# A Two-Helix Minibinder on a Bacterial Response Regulator Domain

The most distinctive residue of this site is a phenylalanine, the only one there. It sits in a loop of the target, a response regulatory domain-containing protein from Bacteria. Response regulators are signalling proteins, typically switched by phosphorylation of an aspartate.

Every structure and every binding outcome in this document is computed: each is a model's prediction, not a measured value.

Target sequence: MYREDGISRDDHGKDGTGMTGPQVRTGAERNGTILLVEDSDVVREVIARMLENGGFDVHKASGGEKALSLLRSGDVPFDLLLIDVVMPEMSGVELADRVASEHPETRILFMTGHSDDMVSGKGMLGGNREYIGKPFSQGEILEKVRVILSR

The phenylalanine is Phe136, with Lys134, Pro135 and Ser137 beside it. Next to this loop runs a target helix lined with Val42, Val43, Val46, Ile47 and Met50. The site therefore offers a greasy surface, but a charged rim surrounds it: Asp39, Asp41 and Glu45 are acidic, while Arg49 and Lys134 are basic. A binder has to satisfy both characters at once.

The binder is a minibinder of 68 residues that meets the site with two helices.

Starting design: MRRRRRRRRRRRDDDELRRLLIRALVKTYREFVRFIKNKGPPPSSKKAKKLLREFRDAMAFMFTFLND

Predicted structure:
Amino acid sequence: MYREDGISRDDHGKDGTGMTGPQVRTGAERNGTILLVEDSDVVREVIARMLENGGFDVHKASGGEKALSLLRSGDVPFDLLLIDVVMPEMSGVELADRVASEHPETRILFMTGHSDDMVSGKGMLGGNREYIGKPFSQGEILEKVRVILSR
Amino acid sequence: MRRRRRRRRRRRDDDELRRLLIRALVKTYREFVRFIKNKGPPPSSKKAKKLLREFRDAMAFMFTFLND
């Protein structure tokens, strides 16, 4: 006798910050929750699908201010930020610095694009920051993300 | 047997990603042609540069499927 214990998440009755203990997220946490920050609509959609195909929960932001807005809402605990290094207005490095300060448990993976982006990202990523070069296959990004999240 | 199931899932993922990418390429191409046709403006337009960059990036991702 099989029941789909459909996870109907509408039962949030009384949660006036009512976390009474560490509610461990089991099962689903093996995959993780990713905030993808990419200003190109096409690239963002393709990368999000690759990550979703790997079983990750993916939230999308078209830029740094949108990403900060999502982080500040506090509704979603992101395990990883996947950030384009070169973005208009707020650079990926600036976004990462703010995230590292405000959300120190959140891991960061940078994406670098064309060779121009690689040179710029290399100069701006002088520390031991993780990065991956665009374009990448689904297998490549999933492997990189899994390695980062396993540490 | 396990290899067969992994190959089948990977093929479905690849097909899905290719369709998504092709749709995006077609959309970007149509927007670029419409922009050029309606305005006839030169490539100095910031909008035209953005569309070209998106097209270039989509093509780059497309090549990851050709090398399999």
């Amino acid at each position: 006798m099989y029941r789909e214990d459909g996870i109907s998440r509408d039962d949030h009755g009384k949660d006036g910050t009512g976390m009474t203990g560490p509610q461990v997220r089991t099962g689903a946490e093996r995959n993780g929750t990713i905030l993808l920050v990419e200003d190109s609509d096409v690239v963002r959609e393709v990368i999000a699908r690759m990550l979703e195909n790997g079983g990750f929960d993916v939230h999308k932001a078209s830029g740094g201010e949108k990403a900060l807005s999502l982080l500040r809402s506090g509704d979603v605990p992101f395990d990883l930020l996947l950030i384009d290094v070169v973005m208009p207005e707020m650079s990926g490095v600036e976004l990462a610095d703010r995230v590292a300060s405000e959300h120190p448990e959140t891991r960061i993976l940078f994406m670098t694009g064309h060779s121009d982006d690689m040179v710029s990202g290399k100069g701006m990523l002088g520390g031991n920051r993780e990065y991956i070069g665009k374009p990448f296959s689904q297998g490549e990004i999933l492997e990189k993300v899994r390695v980062i999240l396993s540490r | 047997m396990r290899r067969r199931r992994r190959r089948r899932r990977r093929r479905r993922d690849d097909d899905e990603l290719r369709r998504l990418l092709i749709r995006a390429l077609v959309k970007t191409y149509r927007e670029f042609v419409r922009f050029i046709k309606n305005k006839g403006p030169p490539p100095s337009s910031k909008k035209a540069k953005k569309l070209l960059r998106e097209f270039r990036d989509a093509m780059a991702f497309m090549f990851t499927f050709l090398n399999d």

In this design, the binder's Leu17, Leu20, Leu21 and Ala24, all on helix 1, lie along the target helix. Phe61 of helix 2 packs among the target's Val43, Ile47, Met50, Lys134, Pro135 and Phe136. Two salt bridges sit at the edges, from the binder's Glu16 to the target's Arg49 and from the binder's Arg53 to the target's Asp39.

Each mutant is compared with the reference, meaning the best design so far, which at first is the starting design.

## 1. E31R/A48G

Glu31 lies on helix 1 and Ala48 on helix 2. Neither has a steady contact with the target in the reference. The first replacement reverses a charge, and the second removes a small side chain.

The model suggests that E31R/A48G leaves affinity for the target far higher than before. The mutant becomes the reference.

Arg31 now forms a salt bridge with the target's Asp41, while Gly48 touches nothing. Lys27 also gains packing on Val42, and Thr64 on Ser137, though Asp13 loses a hydrogen bond to Gln138 and Asp57 its packing on Val43. The likely reason is charge, since arginine attracts an aspartate that glutamate would repel. The two replacements arrive together, however, so the gain cannot be assigned strictly to one.

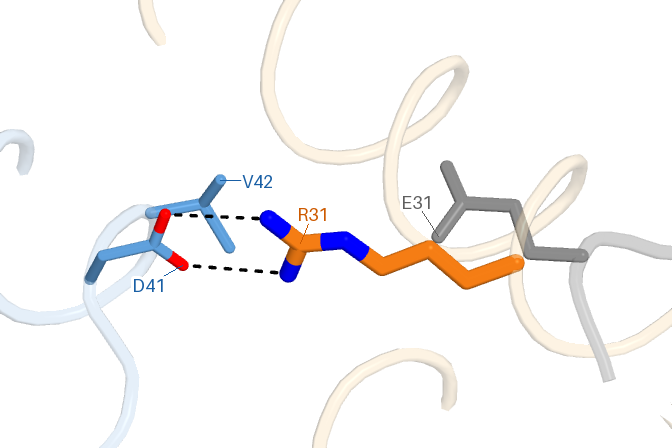
Close-up of E31R near the target's Asp41 and Val42, with the old side chain in gray, the new one in orange and the target's residues in blue. Each close-up shows one of several predicted models, with close polar atoms joined by dashes; a bond that most other predictions lack is treated as absent in the text.

## 2. A24L/E54N

Ala24, on helix 1, packs on the target's Val42. Glu54, on helix 2, packs on Ser40 and lies close to Asp41, a residue of the same charge. One replacement enlarges a nonpolar side chain; the other removes a negative charge.

Judged against the reference, the A24L/E54N mutant's predicted hold on the target is far looser. The reference stays as it is.

Leu24 packs on Val42 and Asn54 on Ser40, just as their predecessors do. The whole pose shifts, with Phe61 gaining Val43 and Lys27 losing Val42. These contacts do not account for so large a predicted drop, and this mutant alone cannot say which replacement is responsible.

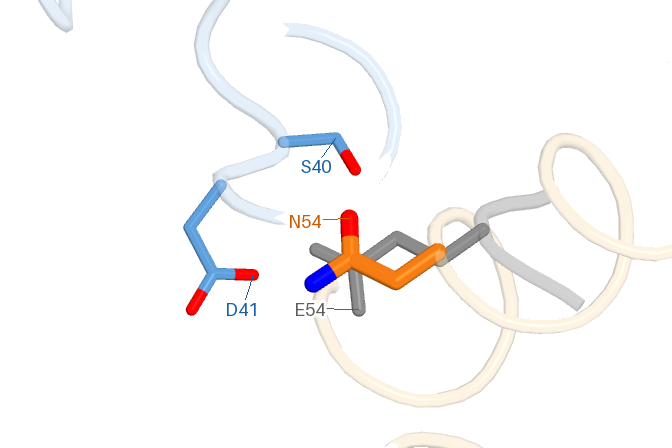
Close-up of E54N near the target's Ser40 and Asp41.

## 3. E54L

Here Glu54 is replaced alone. It packs on the target's Ser40 and sits near the like-charged Asp41. Leucine puts a nonpolar side chain in its place.

Once the E54L mutant is considered, binding to the target is expected to decrease greatly relative to the reference, which is kept.

The model does not settle on a reliable placement for this mutant, so no new contacts can be read from it. A tentative explanation is the loss of glutamate's negative charge, which leucine cannot replace.

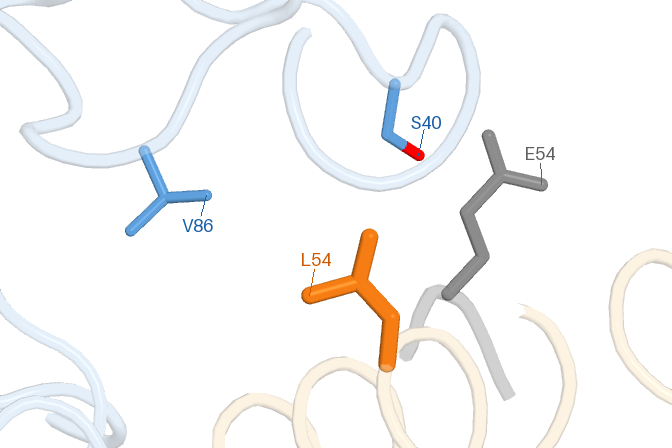
Close-up of E54L, with the mutant laid onto the earlier design's pose, near the target's Ser40 and Val86.

## 4. R6T/D13H

Arg6 belongs to the arginine-rich start of helix 1 and has no steady contact with the target. Asp13, further along the same helix, packs on the target's Asn53. Both replacements take away a full charge, although histidine can carry a positive one in part.

R6T/D13H makes predicted binding weaker, and the reference is unchanged.

Thr6 touches nothing, and His13 packs on Asn53 as the aspartate does. The contacts therefore give no explanation for the decline, and the two replacements remain unseparated.

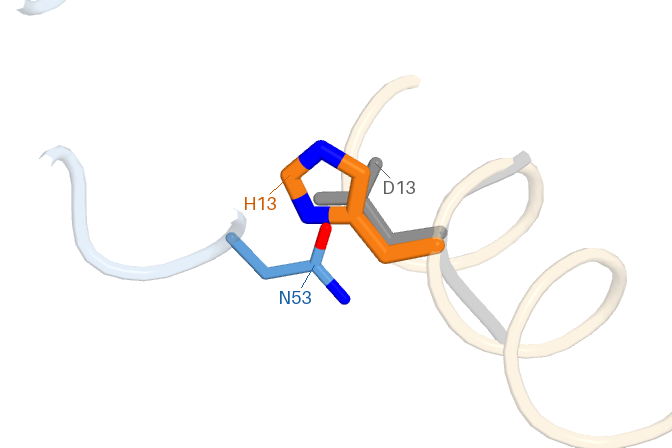
Close-up of D13H near the target's Asn53.

## 5. M1P/D13Q

Met1 lies in the loop at the binder's start, without a steady target contact. Asp13 again packs on Asn53, and this time glutamine replaces it, keeping the polarity but not the charge.

The M1P/D13Q mutation is predicted to compromise affinity for the target severely. The reference carries on unaltered.

Pro1 makes no steady contact, and Gln13 stays packed on Asn53. The visible changes lie elsewhere: Arg31 loses its salt bridge with Asp41, Lys27 loses Val42, and Glu54 no longer lies near Asp41. The missing salt bridge may contribute to the predicted loss, but why edits at positions 1 and 13 should disturb it is not evident.

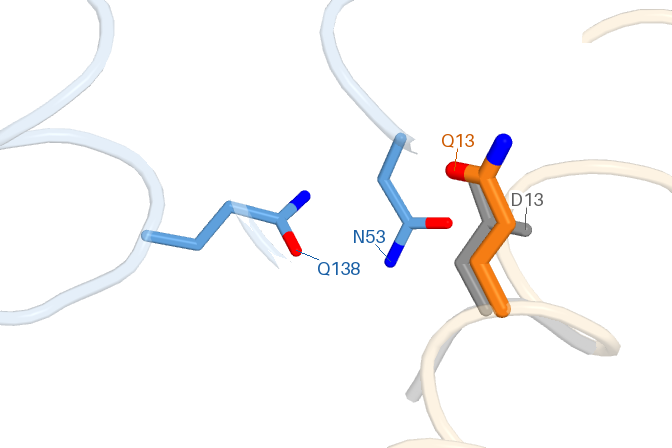
Close-up of D13Q near the target's Asn53 and Gln138.

## 6. L20I/R31L

Leu20, on helix 1, packs on the target's Arg49. Arg31, nearer that helix's far end, holds the salt bridge with Asp41. The first replacement only reshapes a nonpolar side chain, whereas the second swaps a positive charge for a nonpolar group.

Our model suggests that L20I/R31L strongly hinders recognition of the target. The mutant is not carried forward.

Ile20 packs on both Val46 and Arg49, but Leu31 has no steady contact. Phe61 gains Val46, while Lys27 loses Val42 and Thr64 loses Pro135. A probable reason is that leucine cannot pair with Asp41 as arginine does, although the joint test leaves a share for L20I open.

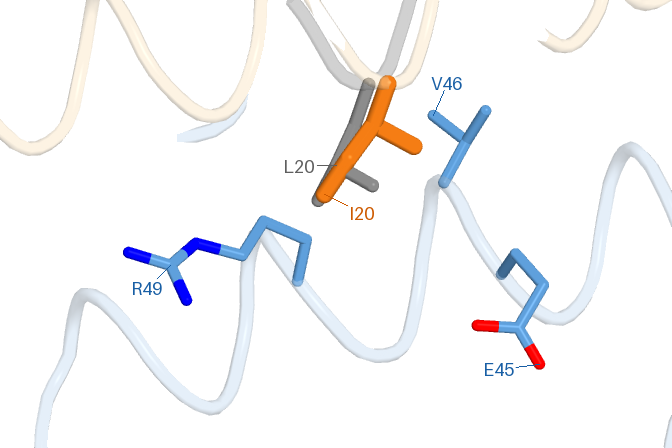
Close-up of L20I near the target's Glu45, Val46 and Arg49.

## 7. A58V

Ala58 lies on helix 2 and makes no steady contact with the target. Valine is somewhat larger and equally nonpolar.

The model suggests that A58V leaves affinity for the target higher than before. Val58 enters the reference.

The new side chain grazes Val42 and Val43, while Ala24 gives up its packing on Val42. The added nonpolar bulk probably suits this valine-rich surface, though the contact is light.

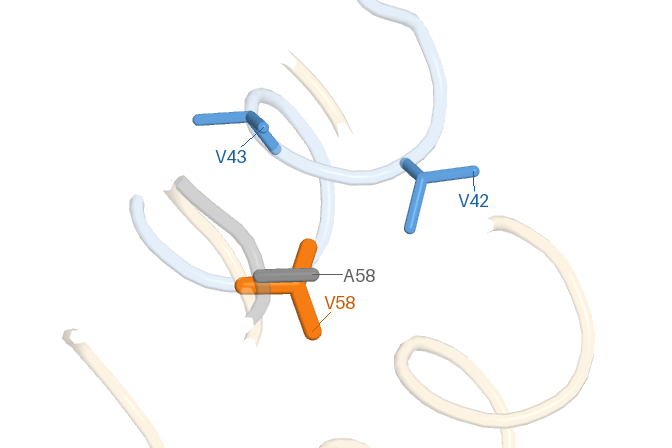
Close-up of A58V near the target's Val42 and Val43.

## 8. F61Q

Phe61, on helix 2, packs on the target's Ile47, Met50, Lys134, Pro135 and Phe136. Glutamine is polar, smaller and not aromatic.

Judged against the reference, the F61Q mutant's predicted hold on the target is looser. Phe61 remains in the reference.

Gln61 keeps packing only on Pro135, and its side chain forms a hydrogen bond to the backbone of Phe136. That one polar contact probably does not repay the loss of a large aromatic surface among mostly nonpolar neighbors.

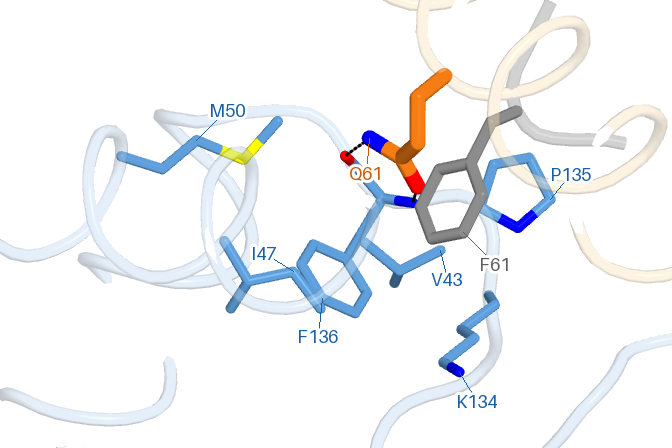
Close-up of F61Q near the target's Val43, Ile47, Met50, Lys134, Pro135 and Phe136.

## 9. E54K

In the present reference, Glu54 both packs on the target's Ser40 and hydrogen-bonds to it, close to the like-charged Asp41. Lysine reverses the charge, making it opposite to that aspartate's.

Once the E54K mutant is considered, binding to the target is expected to decrease greatly relative to the reference. Glu54 is retained.

As with E54L, the model finds no dependable pose, so the contacts cannot explain the result. What lysine, leucine and asparagine share is the absence of glutamate's negative charge, which may matter more here than relieving the repulsion from Asp41.

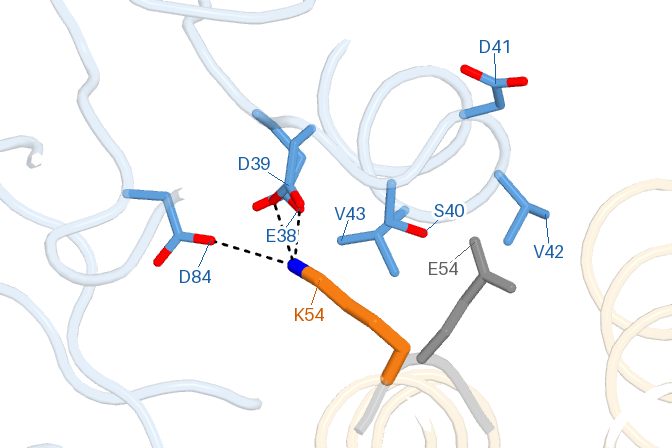
Close-up of E54K near the target's Glu38, Asp39, Ser40, Asp41, Val42, Val43 and Asp84.

## 10. K27P/R56T

Lys27, within helix 1, packs on the target's Val42. Arg56, on helix 2, makes only a glancing contact with Asp116. Proline is a poor fit inside a helix, and threonine is shorter than arginine and uncharged.

K27P/R56T makes predicted binding far weaker. The reference stands.

Neither Pro27 nor Thr56 has a steady contact. Asp13 gains packing and a hydrogen bond at Gln138, and Glu16 packs on Arg49, but Thr28 loses Val42 and Arg31 loses its salt bridge with Asp41. Proline's disruption of helix 1 is a reasonable inference, though R56T may also play a part.

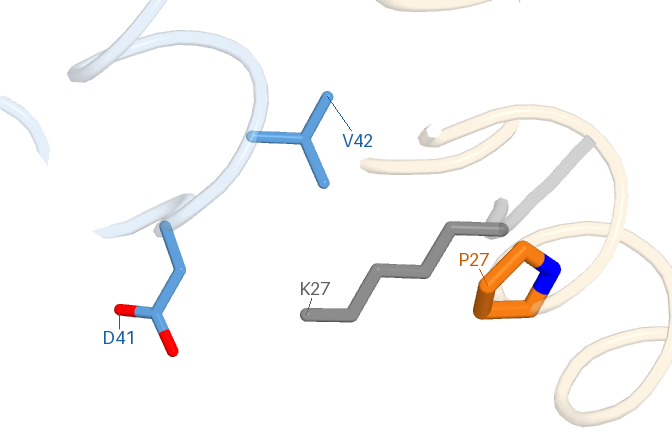
Close-up of K27P near the target's Asp41 and Val42.

## 11. A60R

Ala60, on helix 2, packs on the target's Pro135. Arginine brings a long, positively charged side chain to the same place.

The A60R mutation is predicted to spare affinity for the target, leaving it about where it was. Ala60 stays in the reference.

Arg60 also packs on Pro135. That persisting contact probably explains the level outcome.

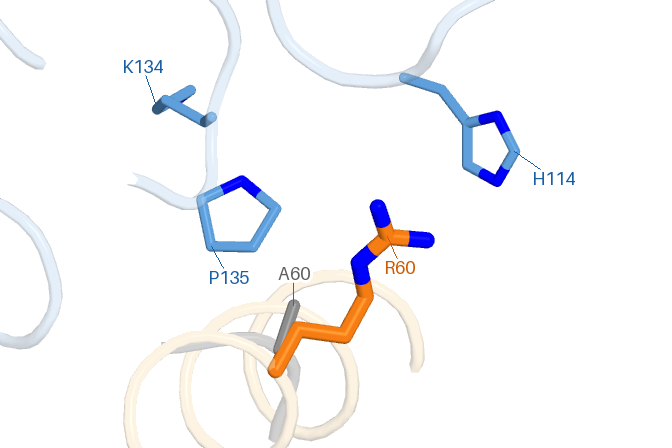
Close-up of A60R near the target's His114, Lys134 and Pro135.

## 12. D14T/D57M

Asp14, on helix 1, has no steady contact with the target. Asp57, on helix 2, forms a salt bridge with Lys134. Both replacements remove a negative charge, and methionine adds a long nonpolar side chain.

Our model suggests that D14T/D57M enhances recognition of the target. The mutant becomes the new reference.

Thr14 touches nothing, whereas Met57 packs on Val43 and Lys134, and Asp68 gains packing on Ser137. Nonpolar contact with Val43 may more than offset the lost salt bridge, but the two replacements are not tested separately.

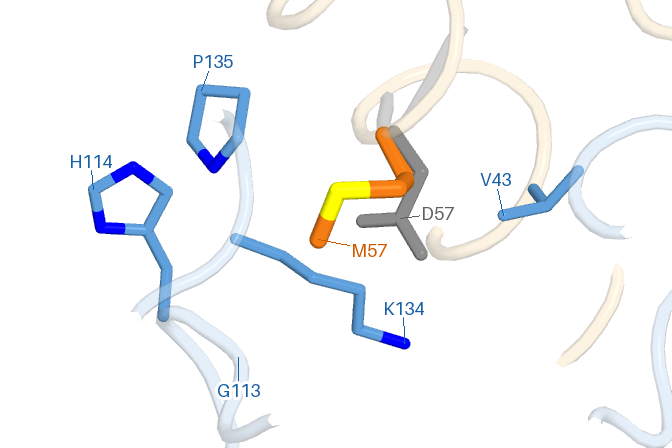
Close-up of D57M, with the old binder laid onto the new pose, near the target's Val43, Gly113, His114, Lys134 and Pro135.

## 13. A24L/K27I

In this reference Ala24 lightly touches the target's Val42 and Val46, and Lys27 packs on Val42. Both replacements, on helix 1, place larger or more nonpolar side chains near these valines.

The model suggests that A24L/K27I leaves affinity for the target about where it was. Neither replacement is adopted.

Leu24 packs on Val42, but Ile27 has no steady contact. Glu54 and Val58 gain Val42, while Leu20 loses Val46. Gains and losses in nonpolar contact may roughly cancel.

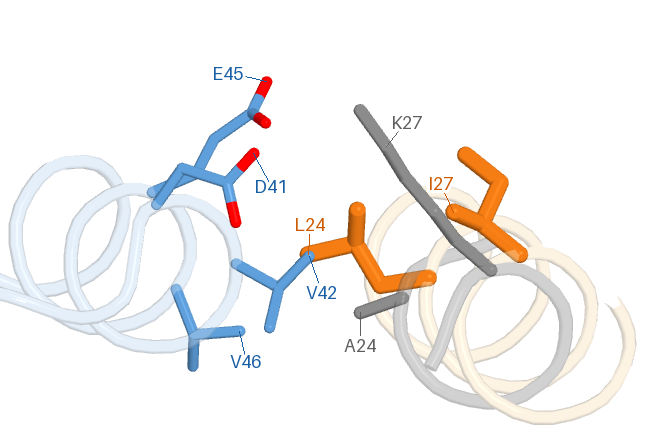
Close-up of A24L/K27I near the target's Asp41, Val42, Glu45 and Val46.

## 14. R12Q/F35Y

Arg12 and Phe35 both belong to helix 1, and neither has a steady target contact. One replacement removes a charge; the other adds a hydroxyl to an aromatic ring.

Judged against the reference, the R12Q/F35Y mutant's predicted hold on the target is neither appreciably firmer nor looser. The reference is kept.

Gln12 and Tyr35 make no steady contacts either, which probably explains the small effect.

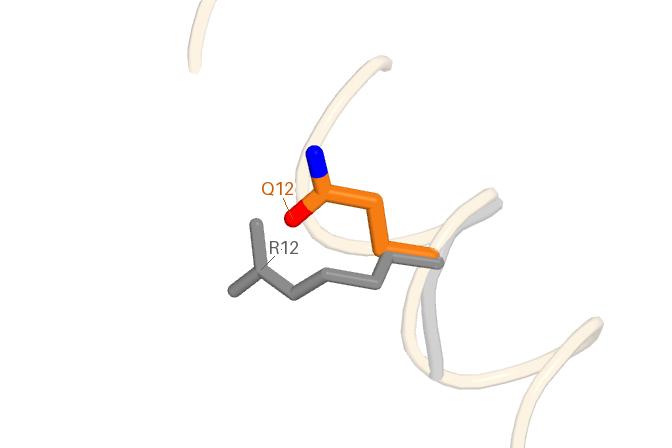
Close-up of R12Q, with no target residue close enough to be drawn.

## 15. R2P

Arg2 sits at the very start of helix 1, without a steady target contact. Proline removes its charge and much of its length.

Once the R2P mutant is considered, binding to the target is expected to stay about level with the reference, which keeps Arg2.

Pro2 has no steady contact. A position outside the working interface probably has little influence.

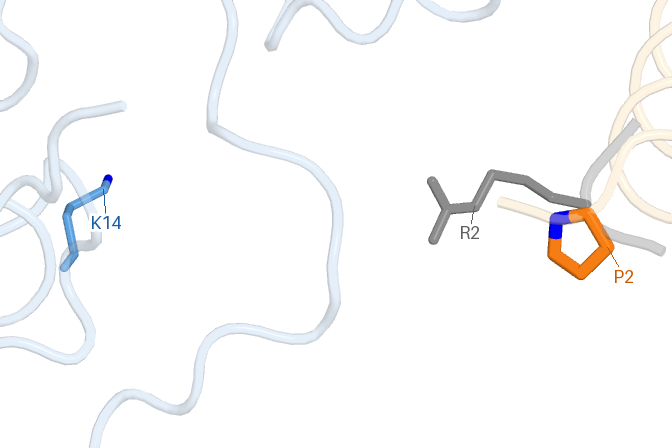
Close-up of R2P near the target's Lys14.

## 16. A60G

Ala60 returns, packed on the target's Pro135. Glycine removes its side chain altogether.

A60G makes predicted binding no different, to a close approximation. Ala60 remains.

Gly60 only grazes Pro135, but Met57 gains packing there and Thr64's side chain forms a hydrogen bond to the backbone of Phe136. These neighboring contacts may compensate for the lost methyl group.

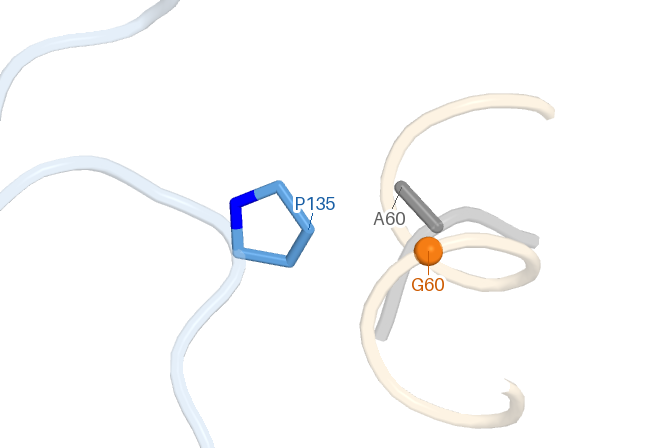
Close-up of A60G near the target's Pro135.

## 17. T64V

Thr64, on helix 2, packs on the target's Pro135, Phe136 and Ser137. Valine has a similar size but no hydroxyl.

The T64V mutation is predicted to spare affinity for the target, with little change either way. The reference retains Thr64.

Val64 packs on the same three residues, so similar size probably accounts for the similar result.

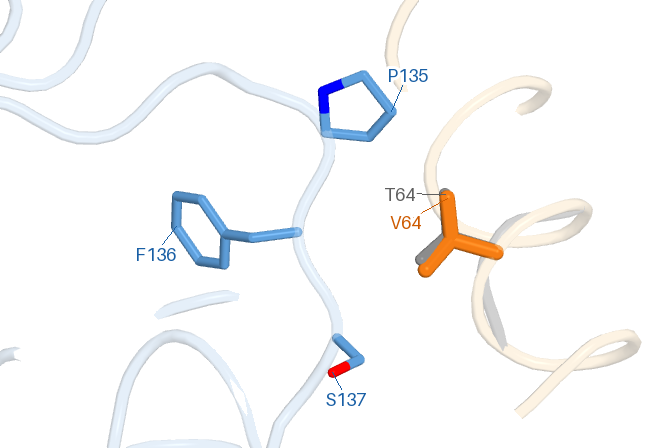
Close-up of T64V near the target's Pro135, Phe136 and Ser137.

## 18. D68Q

Asp68, the binder's last residue, lies in a loop and packs on the target's Ser137. Glutamine is longer and uncharged, but still polar.

Our model suggests that D68Q does not noticeably affect recognition of the target. Asp68 stays.

The pose shifts, yet Gln68 also packs on Ser137. The negative charge is probably not essential to this contact.

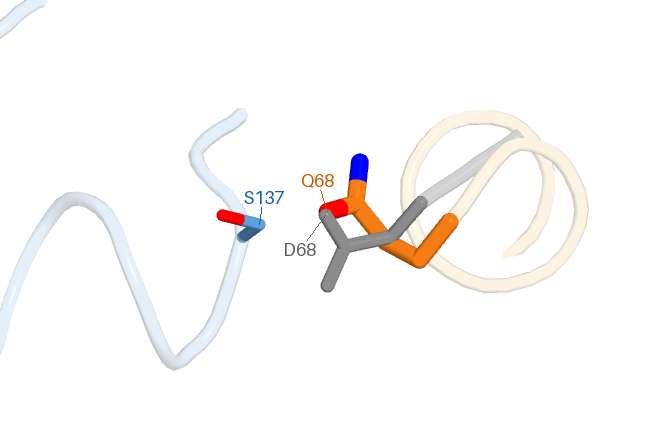
Close-up of D68Q, with the old binder laid onto the new pose, near the target's Ser137.

## The final design

The overall best design carries E31R/A48G, A58V and D14T/D57M. Its predicted binding is far stronger than that of the starting design.

Final design: MRRRRRRRRRRRDTDELRRLLIRALVKTYRRFVRFIKNKGPPPSSKKGKKLLREFRMVMAFMFTFLND

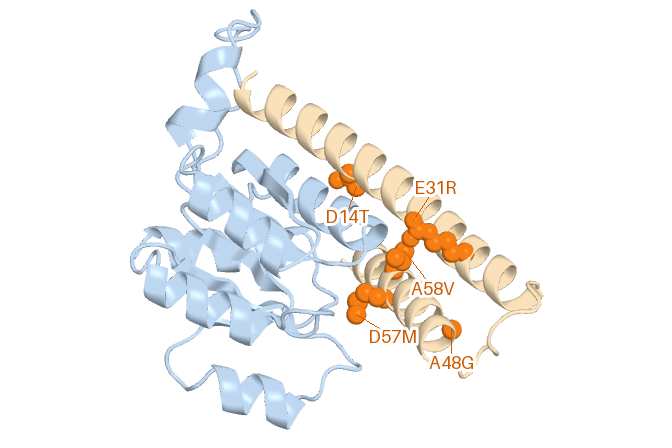
The whole final complex, with the target in pale blue, the binder in pale orange and the side chains that differ from the start as orange spheres.

## What this target wants from a binder

The predictions favor nonpolar side chains against the target's helix and the Lys134 to Phe136 loop. Position 61 carries much of this interface and appears to want a large aromatic residue, since glutamine there is predicted to bind less well. Valine at 58 is favored over alanine. Methionine at 57 is favored over aspartate, with the reservation that it arrives with D14T.

At the acidic edge, the predictions favor arginine at 31, facing Asp41. Glutamate and leucine both appear in weaker predicted designs, though each comparison includes a second edit. Position 54 shows the limit of reasoning from charge alone: glutamate is favored beside Ser40 even with Asp41 nearby. Leucine and lysine are each predicted to be far worse on their own, and asparagine is far worse in company with A24L.

On helix 1, keeping Asp13 looks prudent, although both of its replacements are tested with partners. Proline at 27 is best avoided, again with some doubt because R56T accompanies it; isoleucine there, paired with A24L, is predicted to hold level.

Elsewhere the predictions allow freedom. Position 60 accepts alanine, glycine or arginine, position 64 accepts threonine or valine, and position 68 accepts aspartate or glutamine. The changes tried at 2, 12 and 35, away from the main contacts, also matter little. For this target, the predictions favor spending design effort on the nonpolar center and the Asp41 edge first.